Student: What surface does this nanobody cover on its target, a bacterial glycosyltransferase family 2 protein?

The target sequence is: MEKLLIFIPAYNCEKQVPRVLSQLLDPHVLPWVGECIVVNNRSTDGTEAAVQDWMARHPAAPVRLLRNDENYGLGGSHKVAFGYAAAHGYQHLVVLHGDDQGAVADLLPILNDGTYKNYDCCLGSRFMKGSRIKGYSALRVVGNYGFNALFSLVAGKRITDLGSGLNLYAVEPLKTEYYKKFNDTLYFNDCMILALCQLKQRVLFFPISWREEDQVSNNKLTSFGISLLKLCGRYLAGKQKFVTREWREKPIENYTSSVIASNL

The starting nanobody is: QWQLVESGGGLVQAGGSLRLSCTASGFTFGLYAMGWYRQTAGNEREWVAFILLGGTLNYADSVKGRFTISRDNAKNTVYLQMNSLKPEDTAVYYCAAEGFIRGRKRLYWGQGTPVTVSS

Here is the predicted structure of the unmutated complex.
Amino acid sequence: MEKLLIFIPAYNCEKQVPRVLSQLLDPHVLPWVGECIVVNNRSTDGTEAAVQDWMARHPAAPVRLLRNDENYGLGGSHKVAFGYAAAHGYQHLVVLHGDDQGAVADLLPILNDGTYKNYDCCLGSRFMKGSRIKGYSALRVVGNYGFNALFSLVAGKRITDLGSGLNLYAVEPLKTEYYKKFNDTLYFNDCMILALCQLKQRVLFFPISWREEDQVSNNKLTSFGISLLKLCGRYLAGKQKFVTREWREKPIENYTSSVIASNL
Amino acid sequence: QWQLVESGGGLVQAGGSLRLSCTASGFTFGLYAMGWYRQTAGNEREWVAFILLGGTLNYADSVKGRFTISRDNAKNTVYLQMNSLKPEDTAVYYCAAEGFIRGRKRLYWGQGTPVTVSS
């Protein structure tokens, strides 16, 4: 049985992150866990202390707490974890967001039957047959289907989610660092999906359970939609340059972190 | 049909400089990390320098500080500027393109360009 790296990006999720960590204790999940890294992206609440407390209560859990040297955004935390996975010899990395919206057990069907080995990336999808979404408005669901259709047309591949919080990556393709110049914010996953298509990676979408705790204002949804349209336009204008183009507002040469606590 | 064509090799005195070039065709240049290997007689090819897709530059310890790699995506060309050359740098230098496409590592080689550094 392969030992996976579990990556939990954590930012201001004091109440949620212990529940996310506890998902790893499921006896069907835990055998797959080689190591879990919680990457604290400079939280301003009690997130770091909550992780340390959980780790102290579960000393046998294979968890390590990292703190980013700066607030690198969600995308930057992915880059820290991608580098960590490659440096520590893992073959696959799982992204499991610290906000407790997804369930890591949703990966079990494709892990247990070996399906994940046939793909370079397995992306959790909120918007496909078998998916279960809680807390989305009808407008938000329709909007997501609309953008999924747009991105599918632009990329020339079926895309059913533009970036959920539960994904599995093969590490070998990440060693080219094709992701290095992608946006460090929430748009990182959209950049990844387009890059996976351009690089002709083998991508599987699998159904996940998802619940939304926070409601996003209509102003933020409109701004996000405009940003996605801009991304599509820039992709179409220079597909061959997409992975080499600078997408970051402030380029960062090295995404670095420190080990704060380790049960390993 | 893909192709990698090296140029710029030759004979040079120790302490001298050479600039190698490699022009690619027949594949999408921007999707590949580009770099150089070298091979001496009777030995396996050894890694020298690579420029990754994100722009990260990696050098073998034996050439760090003396060699500089760069790429021009508009010209589908990768360069290796070799300064402060030593007799130990004598080898056939191969351009390489490395990518990961459809679950497979793709590694393309040029024909090689010989470099001789006289003492």
């Amino acid at each position: 049985m392969e030992k996976l790296l579990i990556f939990i990006p954590a930012y201001n999720c004091e109440k949620q992150v212990p529940r996310v960590l506890s998902q790893l204790l499921d006896p069907h999940v835990l055998p797959w866990v080689g190591e879990c890294i919680v990457v604290n992206n400079r939280s301003t609440d009690g997130t770091e202390a909550a992780v340390q407390d959980w780790m102290a209560r579960h000393p046998a859990a294979p968890v390590r707490l990292l703190r980013n040297d700066e607030n690198y955004g969600l995308g930057g935390s992915h880059k820290v974890a991608f580098g960590y996975a490659a440096a520590h010899g893992y073959q696959h990395l799982v992204v499991l967001h610290g906000d407790d919206q997804g369930a890591v057990a949703d990966l079990l069907p494709i892990l247990n039957d070996g399906t994940y080995k046939n793909y370079d990336c397995c992306l959790g999808s909120r918007f496909m047959k078998g998916s279960r979404i809680k807390g989305y408005s009808a407008l938000r669901v329709v909007g997501n289907y609309g953008f999924n259709a747009l991105f599918s047309l632009v990329a020339g591949k079926r895309i059913t989610d533009l970036g959920s919080g539960l994904n599995l990556y093969a590490v070998e393709p990440l060693k080219t660092e094709y992701y290095k110049k992608f946006n460090d914010t929430l748009y990182f996953n959209d950049c990844m999906i387009l890059a996976l298509c351009q690089l002709k990676q083998r991508v599987l979408f699998f159904p996940i359970s998802w619940r939304e705790e926070d409601q996003v204002s209509n102003n933020k949804l409109t701004s996000f939609g405009i940003s996605l349209l801009k991304l599509c336009g820039r992709y179409l204008a220079g597909k061959q340059k997409f992975v080499t183009r600078e997408w970051r507002e402030k380029p960062i040469e090295n995404y670095t972190s420190s080990v704060i606590a380790s049960n390993l | 049909q893909w192709q990698l064509v090296e140029s710029g090799g030759g004979l040079v005195q120790a302490g001298g400089s050479l600039r190698l070039s490699c022009t690619a065709s027949g594949f999408t240049f921007g999707l590949y990390a580009m770099g150089w290997y070298r091979q001496t007689a009777g030995n396996e090819r050894e890694w020298v320098a690579f420029i990754l897709l994100g722009g990260t530059l990696n050098y073998a310890d034996s050439v760090k500080g003396r060699f500089t790699i760069s790429r021009d995506n508009a010209k589908n060309t990768v360069y290796l500027q070799m300064n402060s050359l030593k007799p130990e740098d004598t080898a056939v230098y191969y351009c390489a393109a490395e990518g990961f496409i459809r679950g497979r590592k793709r590694l393309y080689w040029g024909q090689g360009t010989p470099v001789t550094v006289s003492s």

Tutor: It covers a patch of helices and loops where charged and polar side chains surround several hydrophobic ones. Every structure and binding outcome here comes from prediction, not measurement. Numbering runs sequentially along each chain, without an antibody scheme. Each step is made from the current lead, the best design so far, and compared with it.

Student: What happens with T56Y+G103T?

Tutor: Predicted binding is far weaker. In the starting binder, T56 in CDR2 hydrogen-bonds to target E177 and K180, while the backbone of G103 in CDR3 bonds to target D120. The variant cannot be placed reliably on the target, and neither replacement can be blamed separately.

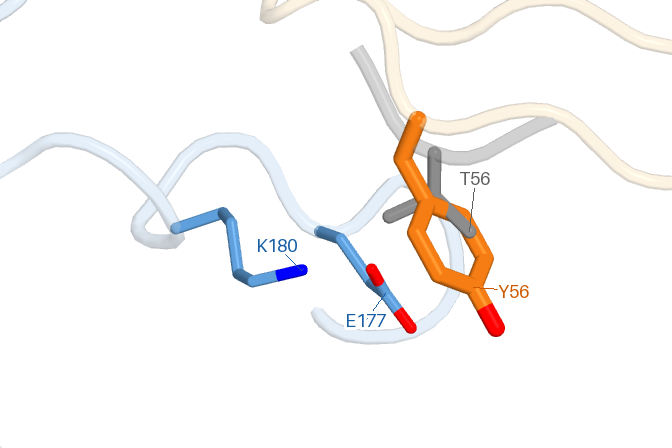
T56Y is overlaid on the earlier pose beside target E177 and K180, with the old side chain gray, the new one orange and target residues blue. Here and below, any dashes link polar atoms that lie close in one sampled model; the description keeps to bonds found in a majority of the models.

Student: And G103N alone?

Tutor: It scores below the current lead. Asparagine rests against target D120 and R202, but the backbone hydrogen bond to D120 disappears, and binder I101 loses contact with target K200. Glycine may allow a loop shape that a side chain disturbs.

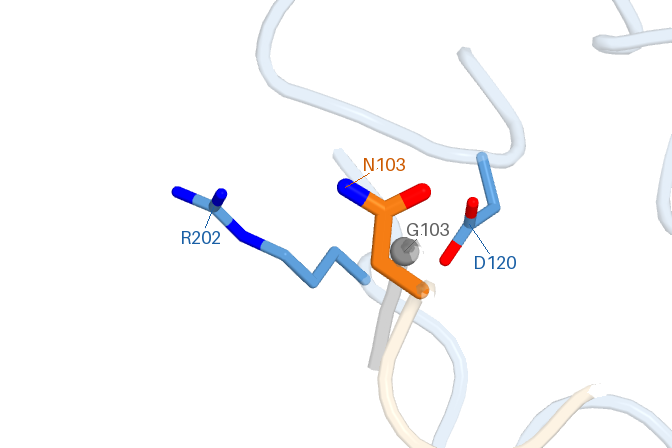
G103N is shown with target D120 and R202.

Student: How does F100T+K105Y fare?

Tutor: Predicted binding is greatly reduced. Binder F100 lies against target E172 and P173, whereas binder K105 has no consistent partner at this stage. Losing the aromatic ring could be costly, but with paired replacements and no dependable model of the complex, the cause stays open.

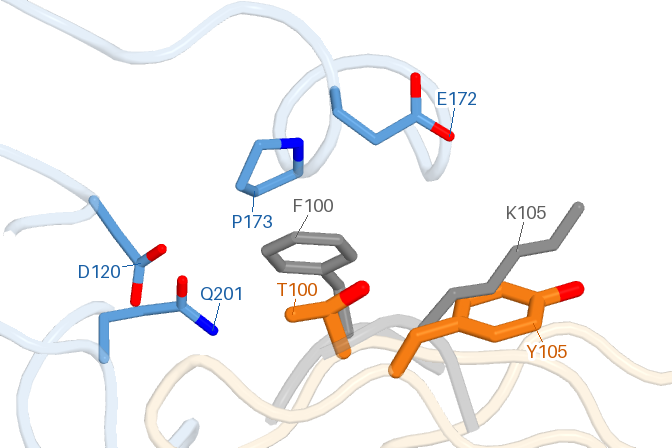
F100T+K105Y is overlaid on the earlier pose near target D120, E172, P173 and Q201.

Student: What about G30L in CDR1?

Tutor: Predicted binding is essentially unchanged, so glycine stays. It only grazes target V243 and T244, while leucine reaches target Q240. Elsewhere, binder K105 gains a salt bridge to target E172, but binder E98 approaches that same negative charge, and binder I101 leaves target K200. These changes may cancel.

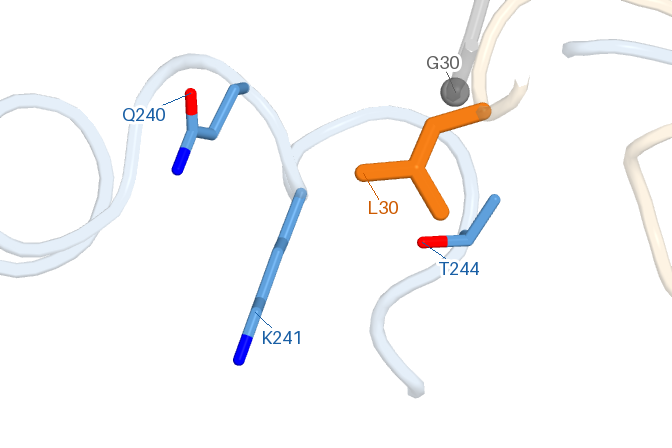
G30L is shown with target Q240, K241 and T244.

Student: What does F100L do?

Tutor: It weakens predicted binding. Leucine keeps target P173 and picks up T176 and Q201, but gives up E172. Nearby, binder R102 shifts its backbone bond from target K200 to R202. Although binder G54 gains a backbone bond to target E177, a flat ring seems to suit position 100 better than a branched chain.

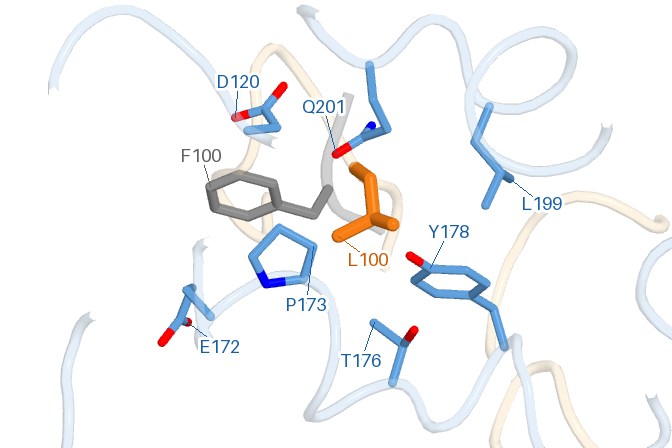
F100L is shown among target residues including E172, P173, T176 and Q201.

Student: And L53I in CDR2?

Tutor: Predicted binding is stronger, and this becomes the current lead. Isoleucine preserves the backbone hydrogen bond with target T176 and the contacts with T176 and Y178, and also reaches V243. Branching closer to the backbone may fit this hydrophobic spot better, even though binder L31 loses target Q198 and binder I101 loses target K200.

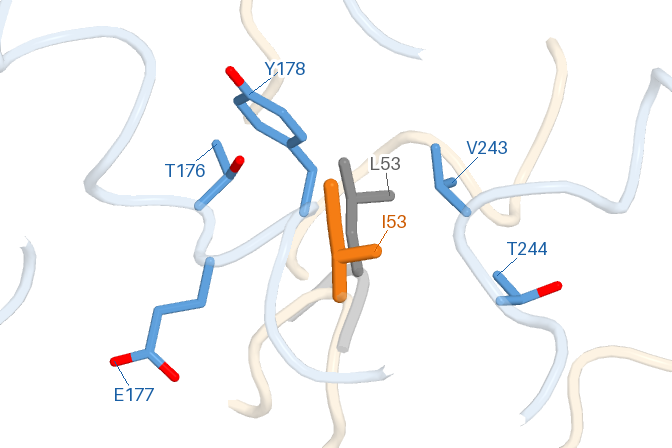
L53I is shown with target T176, Y178 and V243.

Student: What comes of reversing a charge with R102D?

Tutor: Predicted binding is improved, so R102D is carried forward with L53I. In the preceding lead, the arginine lies against target K200, putting positive charges close together. Aspartate keeps that contact and the backbone hydrogen bond with target L199. Relief of repulsion is a plausible reason, although no salt bridge to K200 appears.

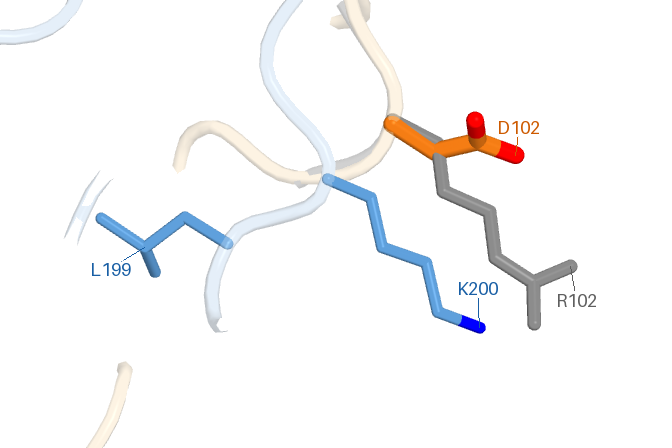
R102D is shown beside target L199 and K200.

Student: How does G99R compare?

Tutor: It scores far below the current lead. Binder G99 makes only slight contact with target T176. With arginine, the nanobody adopts a different pose and forms a salt bridge to target D69, outside the original patch. The original arrangement may lack room for a long side chain.

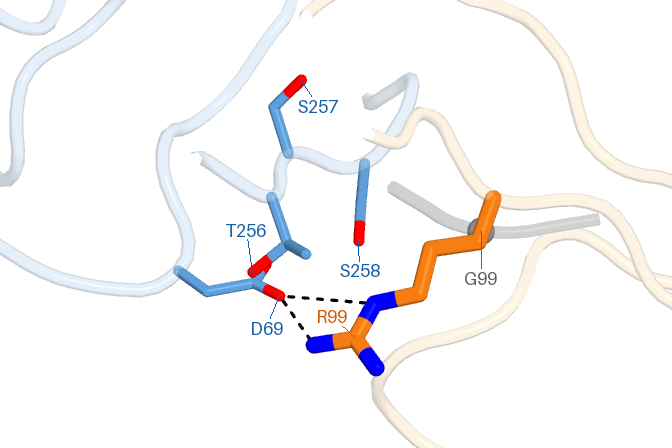
G99R is shown near target D69, T256, S257 and S258, with the old binder overlaid on the new pose.

Student: What about L31G+G103K?

Tutor: Predicted binding is much weaker, and no trustworthy pose emerges. The pair removes a leucine that touches target L199 and V243, and puts lysine where glycine skims target D120, K200 and R202. Lost hydrophobic contact, crowding or charge repulsion could each contribute.

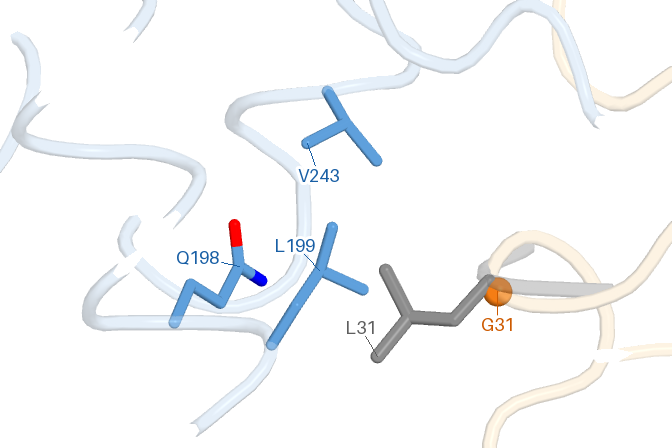
L31G is overlaid on the earlier pose beside target Q198, L199 and V243.

Student: And D102P?

Tutor: This step reduces predicted binding. Proline touches target K200, Q201 and R202, but the backbone bond to L199 is gone. Its ring restricts the backbone and leaves no amide hydrogen to donate, which may explain the rearranged CDR3 contacts. Despite gains elsewhere, binder I101 loses target L199, and binder K105 loses the salt bridge it makes with target E172 in the current lead.

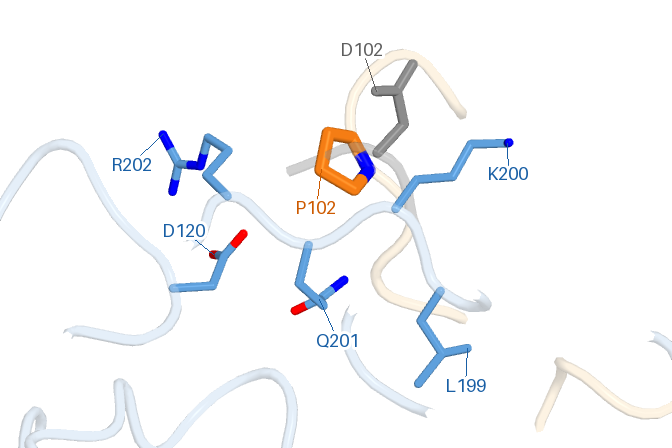
D102P is shown with target L199, K200, Q201 and R202.

Student: What happens with G103W?

Tutor: Predicted binding is far weaker. Tryptophan leans against target R202, which glycine only brushes, while binder F100 loses target D120 and gains a backbone bond to target Q201. Those contacts hardly explain so large a drop. Together with G103N, it suggests that this position needs glycine's small size or flexibility.

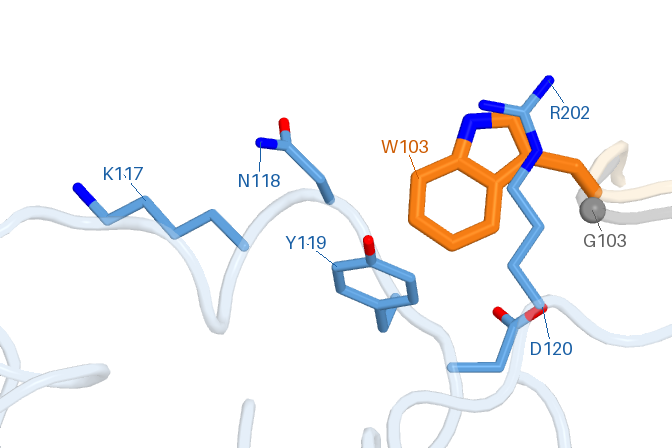
G103W is shown near target K117, N118, Y119, D120 and R202.

Student: How about G99Q?

Tutor: It falls far below the current lead. The light contact with target T176 gives way to a different pose, where glutamine hydrogen-bonds to target D69 and touches T256. Since neutral glutamine and charged arginine both displace the binder, size or backbone shape is a likelier problem than charge.

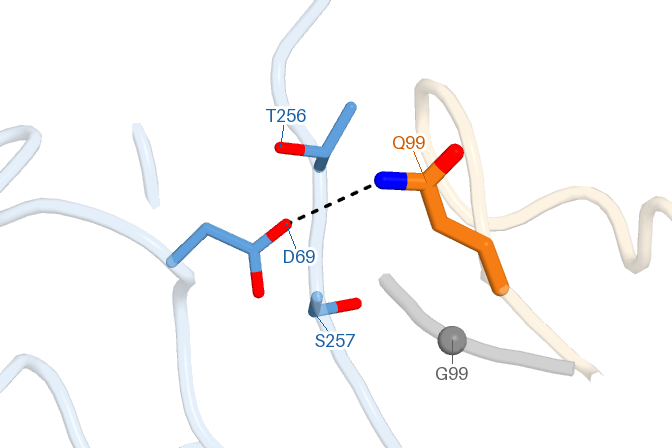
G99Q is shown near target D69, T256 and S257, with the old binder overlaid on the new pose.

Student: What does K105T change?

Tutor: Predicted binding is sharply reduced. Threonine still hydrogen-bonds to target E172, but cannot replace lysine's salt bridge, and binder E98 now lies close to that acidic residue. Lysine probably both attracts E172 and offsets the binder's own nearby negative charge.

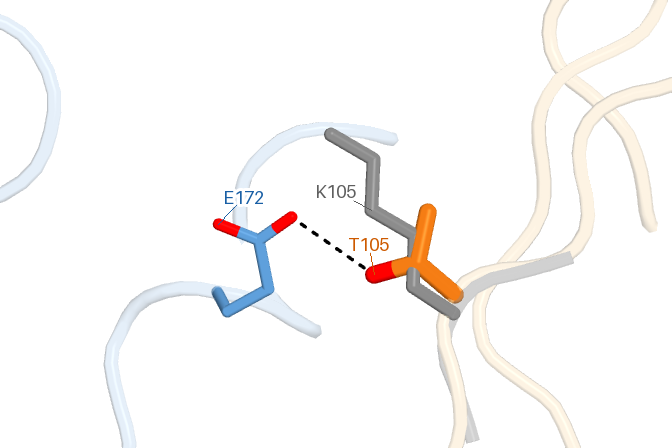
K105T is shown beside target E172.

Student: And T56D+G103Q?

Tutor: This pair scores far below the current lead, with no reliable placement. Aspartate brings a negative charge to where threonine bonds with target E177 and K180, so E177 might repel it. Glutamine also replaces the glycine near target D120, which could be enough by itself. This step cannot separate the effects.

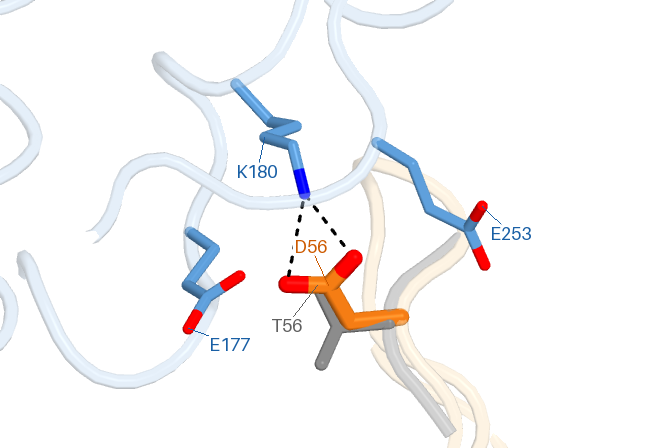
T56D is shown with target E177, K180 and E253.

Student: How does L31F+F100Y turn out?

Tutor: Predicted binding is stronger, and both replacements enter the current lead. Binder F31 keeps target L199 and V243 and adds Q198. Binder Y100 retains the ring's contacts with target D120, E172 and P173, adds Q201, and hydrogen-bonds to D120 and R202. A larger hydrophobic face and a hydroxyl-bearing ring each seem suited to their surroundings, but the credit belongs to the pair.

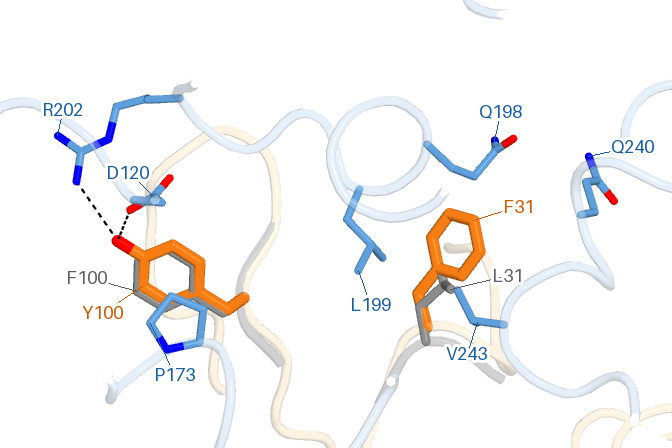
L31F+F100Y is shown with target D120, P173, Q198, L199, R202 and V243.

Student: What about I101V?

Tutor: Predicted binding is about the same, and isoleucine is retained. Either side chain rests against target L199, and with valine, binder G103 gains a backbone bond to target K200. Isoleucine's extra carbon appears to matter little.

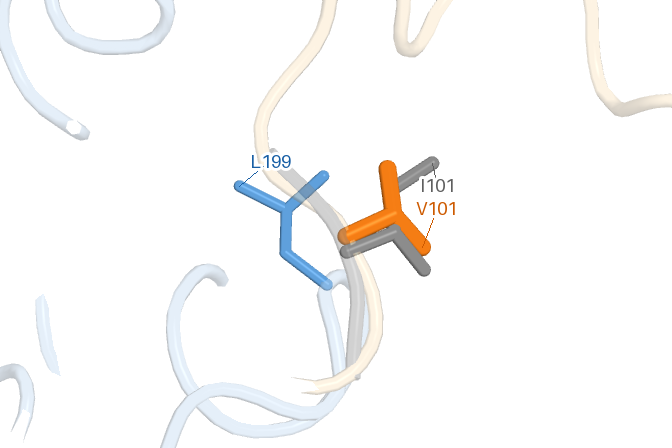
I101V is shown beside target L199.

Student: And T56S+D102R?

Tutor: Predicted binding is weaker. Serine preserves the hydrogen bonds to target E177 and K180, while arginine moves the backbone bond from target L199 to K200. Binder Y100 lets go of target D120 and bonds to E172, and binder K105 loses its salt bridge. The earlier R102D result points toward arginine as the cause, though serine is not tested alone.

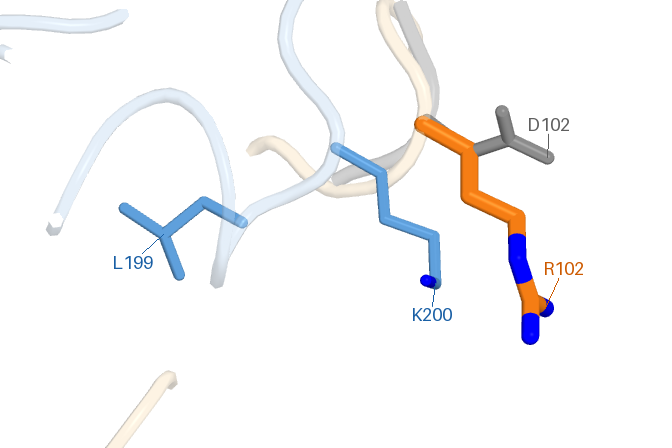
D102R is shown with target L199 and K200.

Student: Which design ranks highest overall?

Tutor: The one carrying L31F+L53I+F100Y+R102D. It scores far above the start, and its interface is predicted with confidence.

Its sequence is: QWQLVESGGGLVQAGGSLRLSCTASGFTFGFYAMGWYRQTAGNEREWVAFILIGGTLNYADSVKGRFTISRDNAKNTVYLQMNSLKPEDTAVYYCAAEGYIDGRKRLYWGQGTPVTVSS

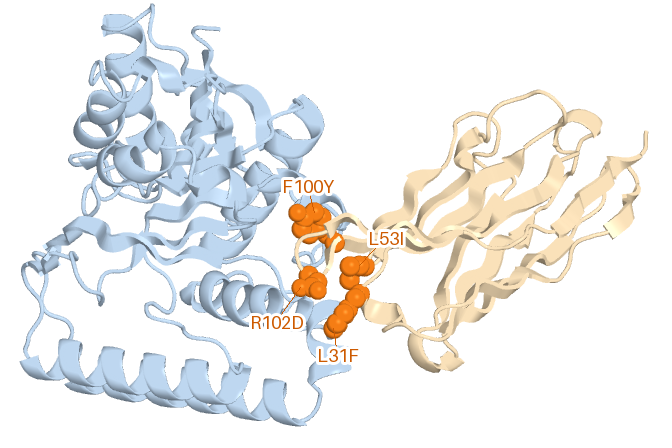
The whole final complex is shown with the target pale blue, the binder pale orange and the side chains that differ from the start as orange spheres.

Student: So what does this target want from a binder?

Tutor: The predictions favor hydrophobic side chains against target Y178, L199 and V243, supplied by binder F31, I53 and either isoleucine or valine at 101. In CDR2, L52 covers target T176 and E177, the I53 backbone bonds to target T176, and the small hydroxyl side chain at 56 reaches target E177 and K180. Position 56 changes only in pairs, so its requirements are less certain.

In CDR3, they favor an aromatic ring at 100, with tyrosine, alongside F31, adding hydrogen bonds to target D120 and R202. They also favor complementary charges: aspartate at 102 beside target K200, with its backbone bonded to L199, and lysine at 105 facing target E172, which has binder E98 close by in the final design.

They argue against leucine at 100, arginine or proline at 102, and threonine at 105. Positions 99 and 103 are best left as glycine: both make little contact in the later leads, yet every variant that replaces either has weaker predicted binding.